# Editing a minibinder against ribosomal protein uL6

The target is large ribosomal subunit protein uL6 from Symbiobacterium thermophilum: MSRIGKAPIEIPAGVEVTVEGNLVRVKGPKGELSREIHPAMSITIENGALRVSRPSDEREHKALHGLTRTLIANMVEGVTKGYSKTLELVGTGYRAAKTGNQLTLSVGYSHPVVFNPPPGIEFQVPAPNQVIVAGIDKQLVGQVAADIRATRPPEPYLGKGIKYAGEHIRRKVGKAGK

The starting design is a 63-residue minibinder: DEEDEEELERLIEEHERLLQQMKENEEQGGEISDGEEDRQSIEAYRLYQQFMELHRRRARRQQ

Structure prediction before any mutation:
């Protein structure tokens, strides 16, 4: 059984979900998220569980059904547990620093690269070669992490750049004797 | 119109390929890594946003 689209979403204690038309609001201990859902989908909440229903078995409706359910499940997890992405800076002289709420990257350009966190995002720099992007909105956390990585993606010879923690970087073989 | 219908079909097919990949991973009895699960979640959300953008574009044309 796929986790997408079939099982009801359990609403944990401390989380409140409201639906007004196509707008779903999810409020929990870490904050509140809202998202417009596709108008073809229907939401019901019974006995502390949320179910997304589709109007037919047409391919479009089946796709939207699974995607909408996943979206809402992610909102519930976000407002309870939160999301984070860890990035690693690889390379001599590559480093990150946090000044106030701003993230500053030194990754080989003639100038530092500065990121301001959008609302709902927090940067953490636990070590000079490590950046954590945290927030309650899974999509926003993922997008901000991707934007940071895109500043200097890993190159294939020495692996220098910004990568996701645990990301495998395919390396090209250098010349013999190197 | 025809461009919108072609885009809709492409989105549906891409979503179905993603679901097939997830099903094959489960049937092989392997656990997927946290990194692969994250990539699948990001791809699914990107597809959702493209479905919503298409819907909004078609709704604007009806006005």
């Amino acid at each position: 059984m796929s986790r997408i689209g079939k099982a009801p979403i359990e609403i944990p204690a401390g989380v409140e979900v409201t639906v007004e038309g196509n707008l779903v609001r999810v409020k929990g201990p870490k904050g509140e998220l809202s998202r417009e859902i596709h108008p073809a989908m229907s939401i019901t909440i019974e006995n502390g569980a949320l179910r997304v229903s589709r109007p037919s078995d047409e391919r479009e409706h089946k796709a939207l059904h699974g995607l909408t359910r996943t979206l809402i499940a992610n909102m519930v997890e976000g407002v309870t547990k939160g999301y984070s992405k860890t990035l690693e800076l690889v390379g001599t002289g590559y480093r990150a620093a946090k000044t106030g709420n701003q993230l500053t990257l030194s990754v080989g350009y003639s100038h530092p690269v500065v990121f301001n966190p959008p609302p709902g995002i927090e940067f953490q720099v636990p070590a000079p070669n490590q950046v954590i992007v945290a927030g309650i909105d899974k999509q926003l956390v993922g997008q901000v992490a991707a934007d940071i990585r895109a500043t200097r993606p890993p190159e294939p010879y020495l692996g220098k750049g910004i990568k996701y923690a645990g990301e495998h970087i395919r390396r090209k073989v250098g010349k013999a004797g190197k | 119109d025809e461009e919108d219908e072609e885009e809709l079909e492409r989105l549906i097919e891409e979503h179905e390929r993603l679901l097939q990949q997830m099903k094959e991973n489960e049937e092989q009895g392997g656990e997927i890594s946290d990194g692969e699960e994250d990539r699948q979640s990001i791809e699914a959300y990107r597809l959702y946003q493209q479905f919503m953008e298409l819907h909004r574009r078609r709704a604007r044309r009806q006005q």

The site centres on a target helix that runs from charged Arg59 and Glu60 into nonpolar Ala63, Leu64, Leu67 and Leu71. Flanking it are the target's Arg35 to Pro39 stretch and a patch around Lys85, Lys138, Gly142 and Tyr164. The binder meets this surface with two helices.

Every structure and change in binding described here is predicted rather than measured. Each edit is made on the current lead, the best design so far.

## F51I

What happens when isoleucine replaces Phe51 in the binder's second helix? The design is predicted to bind far worse. Phe51 rests against the target's Ala63, Leu64 and Leu67, whereas isoleucine only grazes the leucines. The shorter side chain probably leaves this nonpolar patch poorly covered, and new hydrogen bonds from binder His55 do not make up the loss.

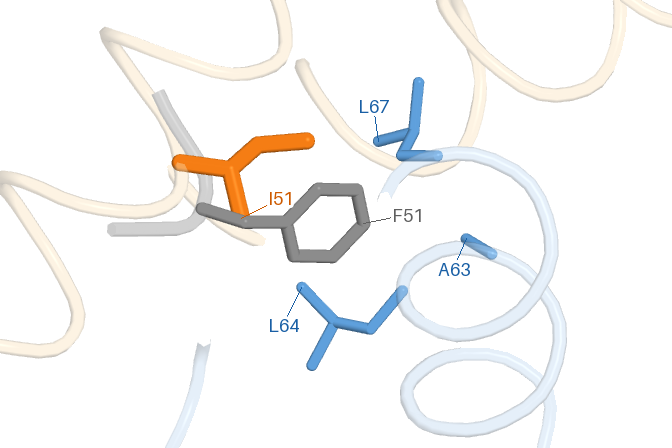
F51I beside target Ala63, Leu64 and Leu67, with the old side chain gray, the new one orange and target residues blue. These views use one predicted model apiece and draw its polar contacts as dashes; the text goes by what most predictions agree on, which may be fewer bonds.

## I12L

Does exchanging Ile12 for leucine in the binder's first helix matter? This design comes out ahead in the prediction and becomes the current lead. Both isomers lie against target Arg59 and Glu60, so the local contacts do not explain the gain. Farther away, binder Asp34, Asp38 and Ile42 pick up target Tyr164, Gly142 and Gln143, respectively, which suggests that the binder seats differently.

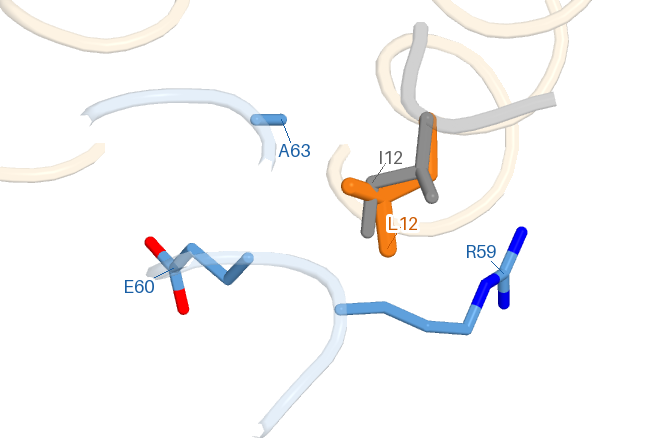
I12L with target Arg59, Glu60 and Ala63.

## R17A

What does trimming binder Arg17 to alanine do? Predicted binding is about the same, and the edit is not kept. Neither side chain at this first-helix position has a lasting contact with the target, so the charge appears dispensable.

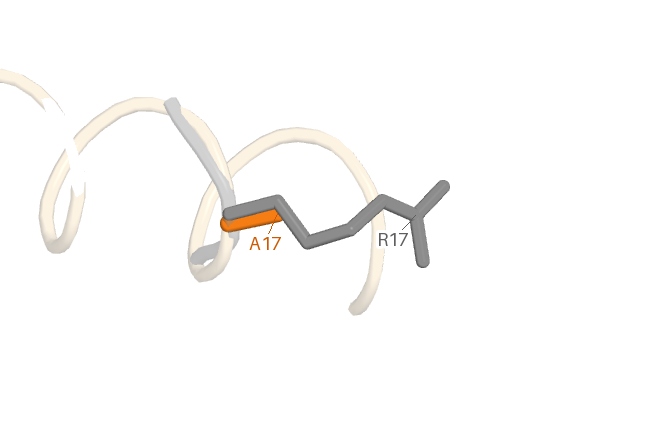
R17A, with no target residue near enough to draw.

## E13K

How does reversing the charge of binder Glu13 play out? The design is level by the score, leaving the current lead in place. Glutamate and lysine both merely brush target Arg59 from the first helix, probably too loosely for attraction or repulsion to count.

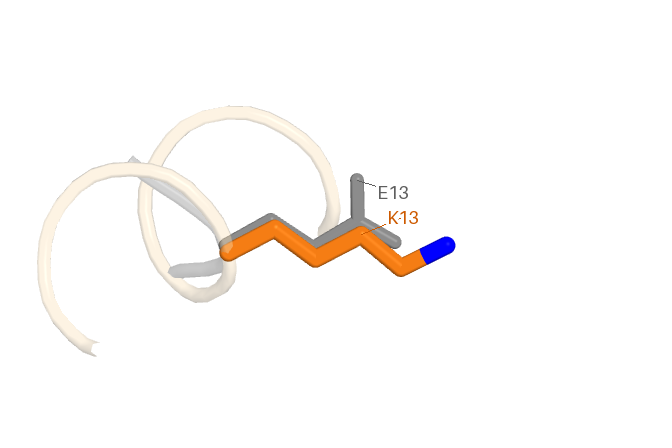
E13K, with no target residue close enough to show.

## L8K

What if binder Leu8, early in the first helix, becomes lysine? The design is about as likely to bind, by the model, and leucine stays. Either residue leans on target Glu60, but lysine forms no salt bridge with it despite the opposite charge. Binder Tyr48 also changes hydrogen-bond partners, with no evident net benefit.

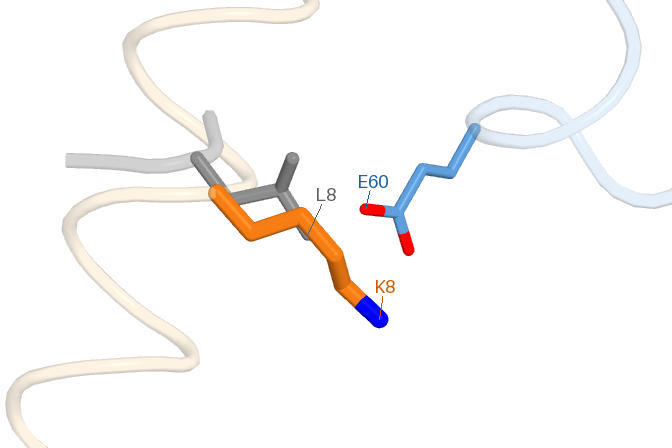
L8K next to target Glu60.

## D38H

How does histidine compare with Asp38 in the binder's second helix? The two come out even in the prediction, so aspartate is retained. Histidine gives up a salt bridge to target Lys85 and gains hydrogen bonds to target Tyr164 and the Gly142 backbone. These polar interactions may roughly offset each other.

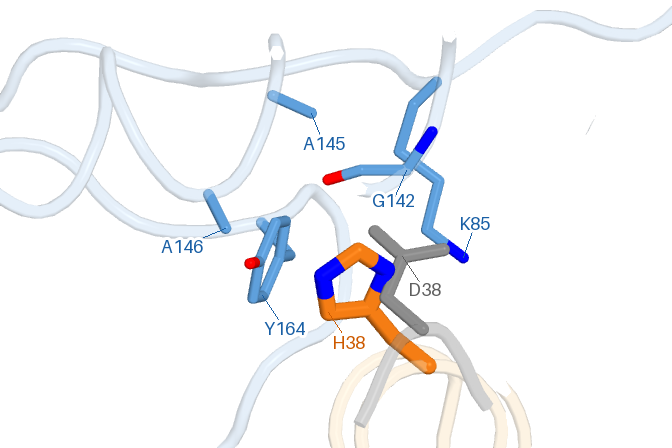
D38H among target Lys85, Gly142 and Tyr164.

## L12Y

What follows from putting tyrosine at binder position 12? The design is expected to be a much weaker binder. Tyrosine keeps leucine's contacts with target Arg59 and Glu60 and adds a hydrogen bond to the Glu60 backbone, while binder Leu8 loses touch with Glu60. The bulky ring may shift the first helix unfavorably, though the contacts do not establish this. Leu12 stays.

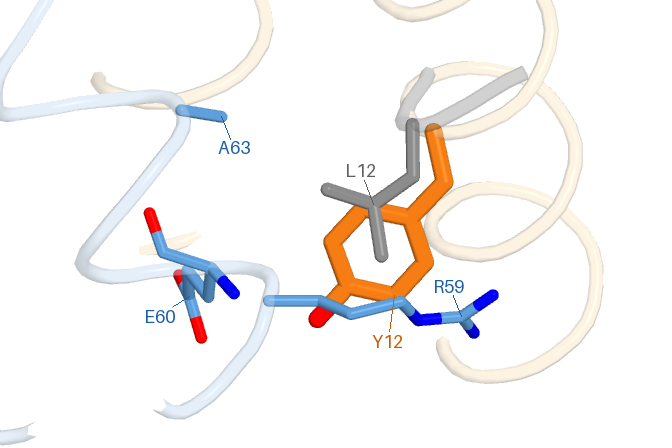
L12Y with target Arg59, Glu60 and Ala63.

## A44L

What comes of enlarging binder Ala44 to leucine? The design is predicted to bind better and takes over as the current lead. From the second helix, alanine hardly reaches target Leu67, while leucine sits against it, plausibly filling a nonpolar gap. Hydrogen bonds also appear from binder Asp34 to target Lys85 and from binder Asp38 to target Tyr164, although some other contacts lapse.

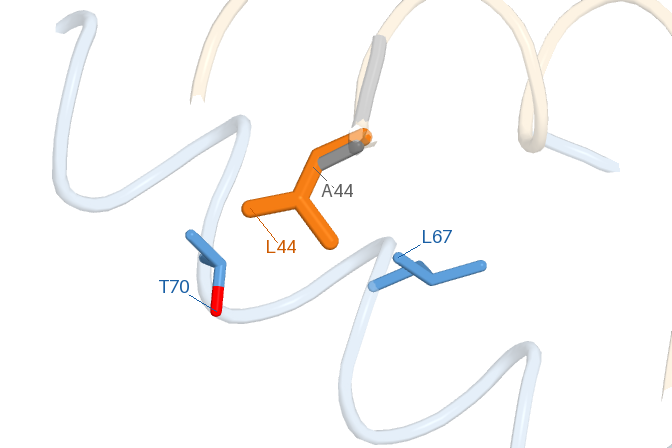
A44L beside target Leu67 and Thr70.

## L12Q

How does glutamine fare in place of binder Leu12? It is far inferior by the score and is dropped. Leucine now touches target Arg59, and glutamine touches both Arg59 and Glu60, so lost contact is not the cause. Taken with isoleucine and tyrosine, this suggests a preference for leucine's particular shape and nonpolar character.

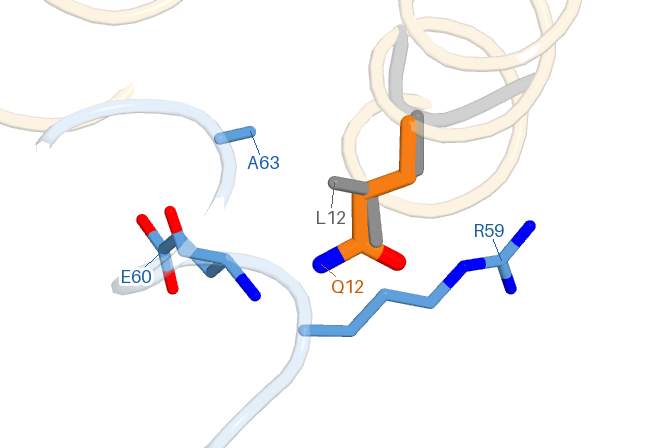
L12Q near target Arg59, Glu60 and Ala63.

## F51I with Leu12 and Leu44

What does isoleucine at binder position 51 do in the current lead? The design comes out far behind in the prediction. Phe51 here spans target Glu60, Leu64 and Leu67, but isoleucine reaches only Leu64. A similar loss in both backgrounds supports the inference that this patch needs the ring's broad surface.

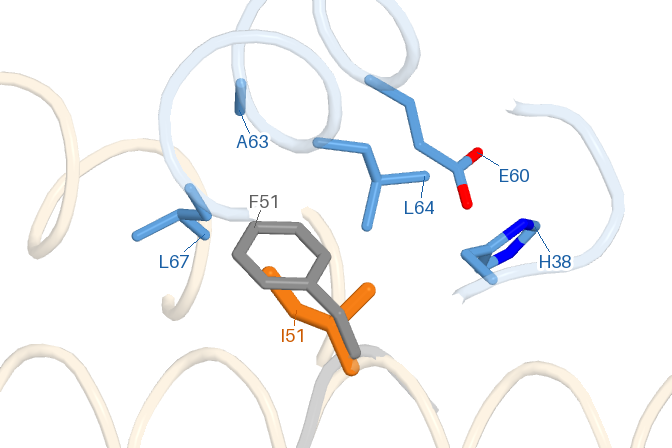
F51I facing target Glu60, Leu64 and Leu67.

## Y48H

What happens when histidine replaces Tyr48 in the binder's second helix? Predicted binding is essentially unchanged, and tyrosine stays. Tyrosine nestles among target Ile37, Leu64, Leu67 and Leu71, hydrogen bonding to Thr68 and the His38 backbone. Histidine covers less but bonds to the backbone of target Glu36, so it may offer a comparable blend of ring packing and polarity.

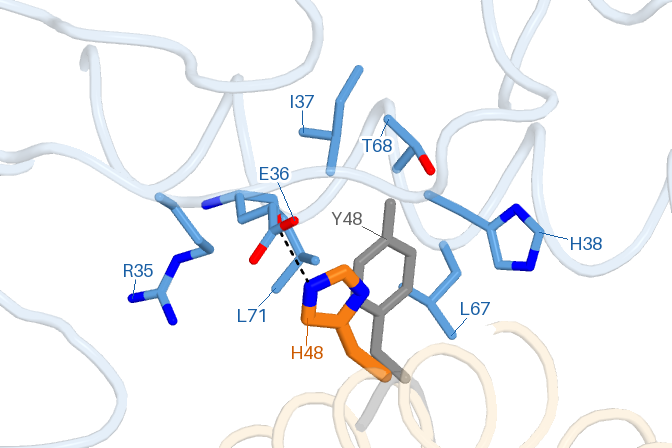
Y48H among target Glu36, Ile37, His38, Leu67, Thr68 and Leu71.

## H55M

What is the effect of methionine at binder His55, late in the second helix? The design is much less likely to bind, by the model, and is set aside. Both residues lie against target His38 and Pro39. However, binder Tyr48 loses its packing with target His38 and Leu64 and its hydrogen bond to Thr68, so the cost may be indirect.

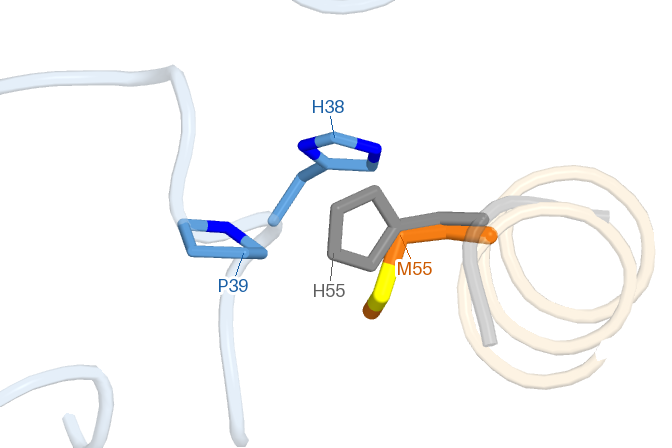
H55M beside target His38 and Pro39.

## I42Q

Does it matter if binder Ile42 becomes glutamine? The design is predicted to bind worse, so isoleucine remains. From the second helix, isoleucine covers target Gly142 and Gln143, while glutamine keeps only Gln143, and binder Asp34, Glu37 and Asp38 also shed contacts. A nonpolar side chain may fit better over the backbone that glycine leaves exposed.

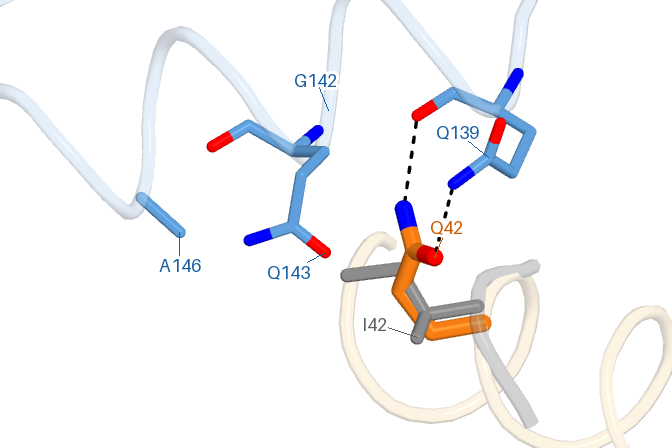
I42Q with target Gln139, Gly142, Gln143 and Ala146.

## E37Y

What if tyrosine takes the place of Glu37 in the binder's second helix? The design is expected to be a far weaker binder and is not kept. Glutamate forms salt bridges with target Lys85 and Lys138, whereas tyrosine finds no stable partner, and binder Asp34 loses its own bonds to Lys85. These lysines appear to call for a negative charge here.

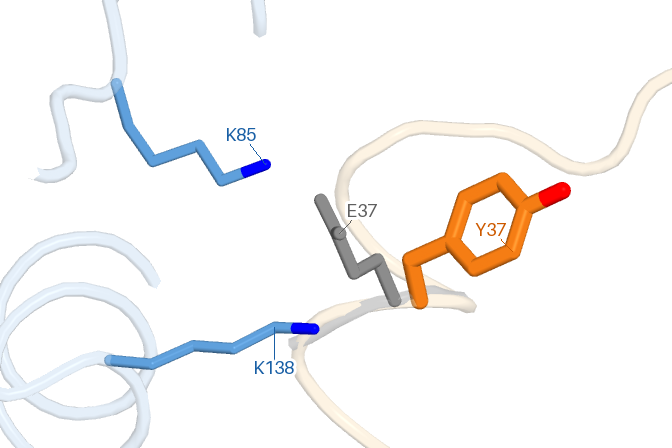
E37Y near target Lys85 and Lys138.

## Y48F

What does removing the hydroxyl from binder Tyr48 do? The design comes out behind in the prediction, and tyrosine is retained. Phenylalanine loses the hydrogen bonds to target Thr68 and the His38 backbone, and its packing shrinks to Ile37 and Leu71. Since histidine is tolerated, a ring that can hydrogen bond seems to matter more than ring size.

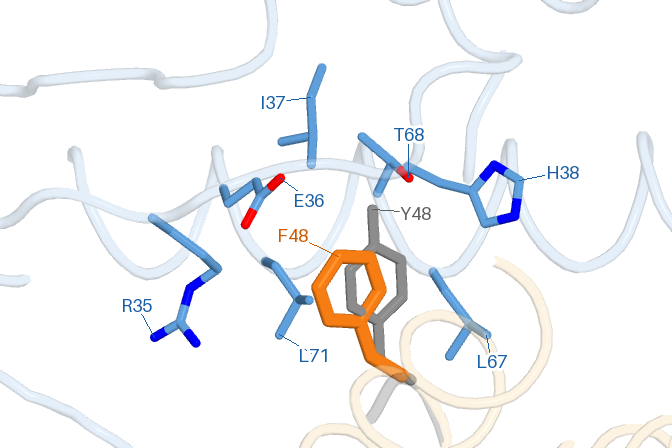
Y48F among target Ile37, His38, Thr68 and Leu71.

## H15S

How does serine compare with His15 in the binder's first helix? The design is expected to be a stronger binder and becomes the current lead. Histidine touches target Ala63 and Leu67, and serine only Leu67. Yet binder Leu12, Glu16 and Leu19 gain packing against target Glu60, Arg59 and Ala63, respectively. The smaller residue may let the helix settle closer.

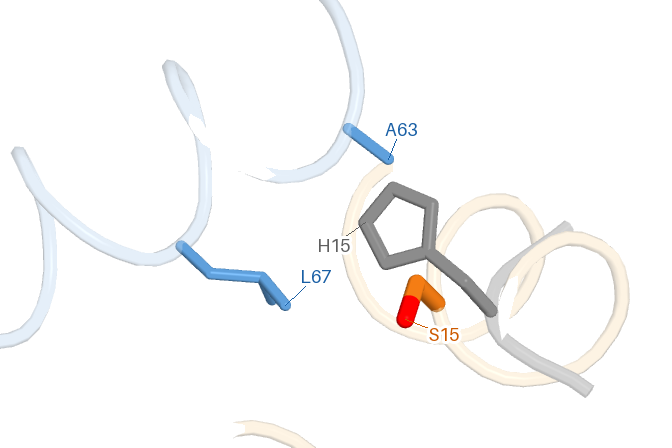
H15S beside target Ala63 and Leu67.

## H55L

What happens with leucine at binder position 55? The design is predicted to bind about as well, and histidine stays. Leucine preserves the contacts with target His38 and Pro39, though binder Arg58 loses its salt bridge to target Glu60. Histidine's polarity therefore seems unnecessary. Unlike methionine, tried in an earlier lead, leucine spares the hydrogen bond from binder Tyr48 to target Thr68, which may explain the difference.

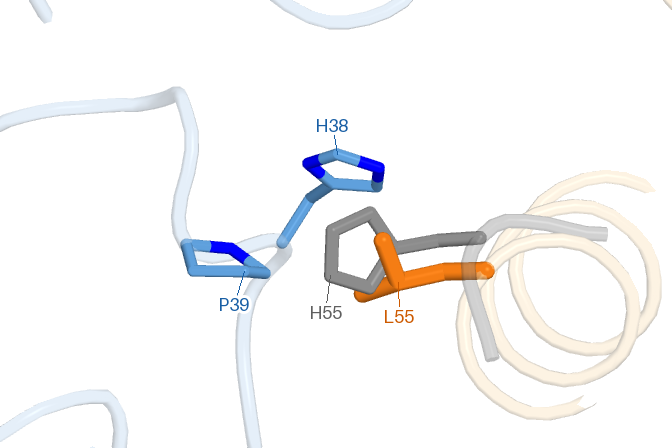
H55L with target His38 and Pro39.

## The resulting design

The best design overall carries I12L, A44L and H15S and is predicted to bind far better than the start, with a confidently modelled interface.

Its sequence is: DEEDEEELERLLEESERLLQQMKENEEQGGEISDGEEDRQSIELYRLYQQFMELHRRRARRQQ

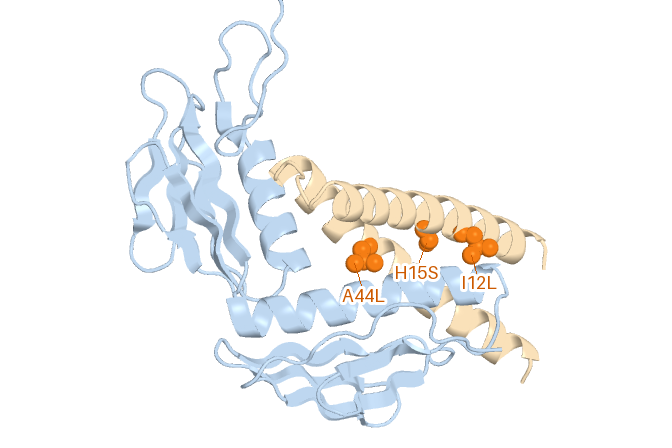
The whole final complex, with the target pale blue, the binder pale orange and side chains that differ from the start as orange spheres.

## What this target wants from a binder

Along the target's central helix, the predictions favor well-fitted nonpolar side chains: binder Phe51 over target Leu64 and Leu67, binder Leu44 against target Leu67, and binder Leu12 beside target Arg59 and Glu60. They also favor small serine over histidine at binder position 15.

At binder position 48 they favor a ring that can hydrogen bond, either tyrosine or histidine. On the flanks, they favor acidic binder Glu37 for target Lys85 and Lys138, nonpolar binder Ile42 over target Gly142, and histidine or leucine at binder position 55. Binder positions 8, 13, 17 and 38 tolerate the edits tried.

The predictions weigh most heavily against isoleucine at binder position 51, tyrosine or glutamine at 12, tyrosine at 37 and methionine at 55, and less heavily against glutamine at 42 and phenylalanine at 48.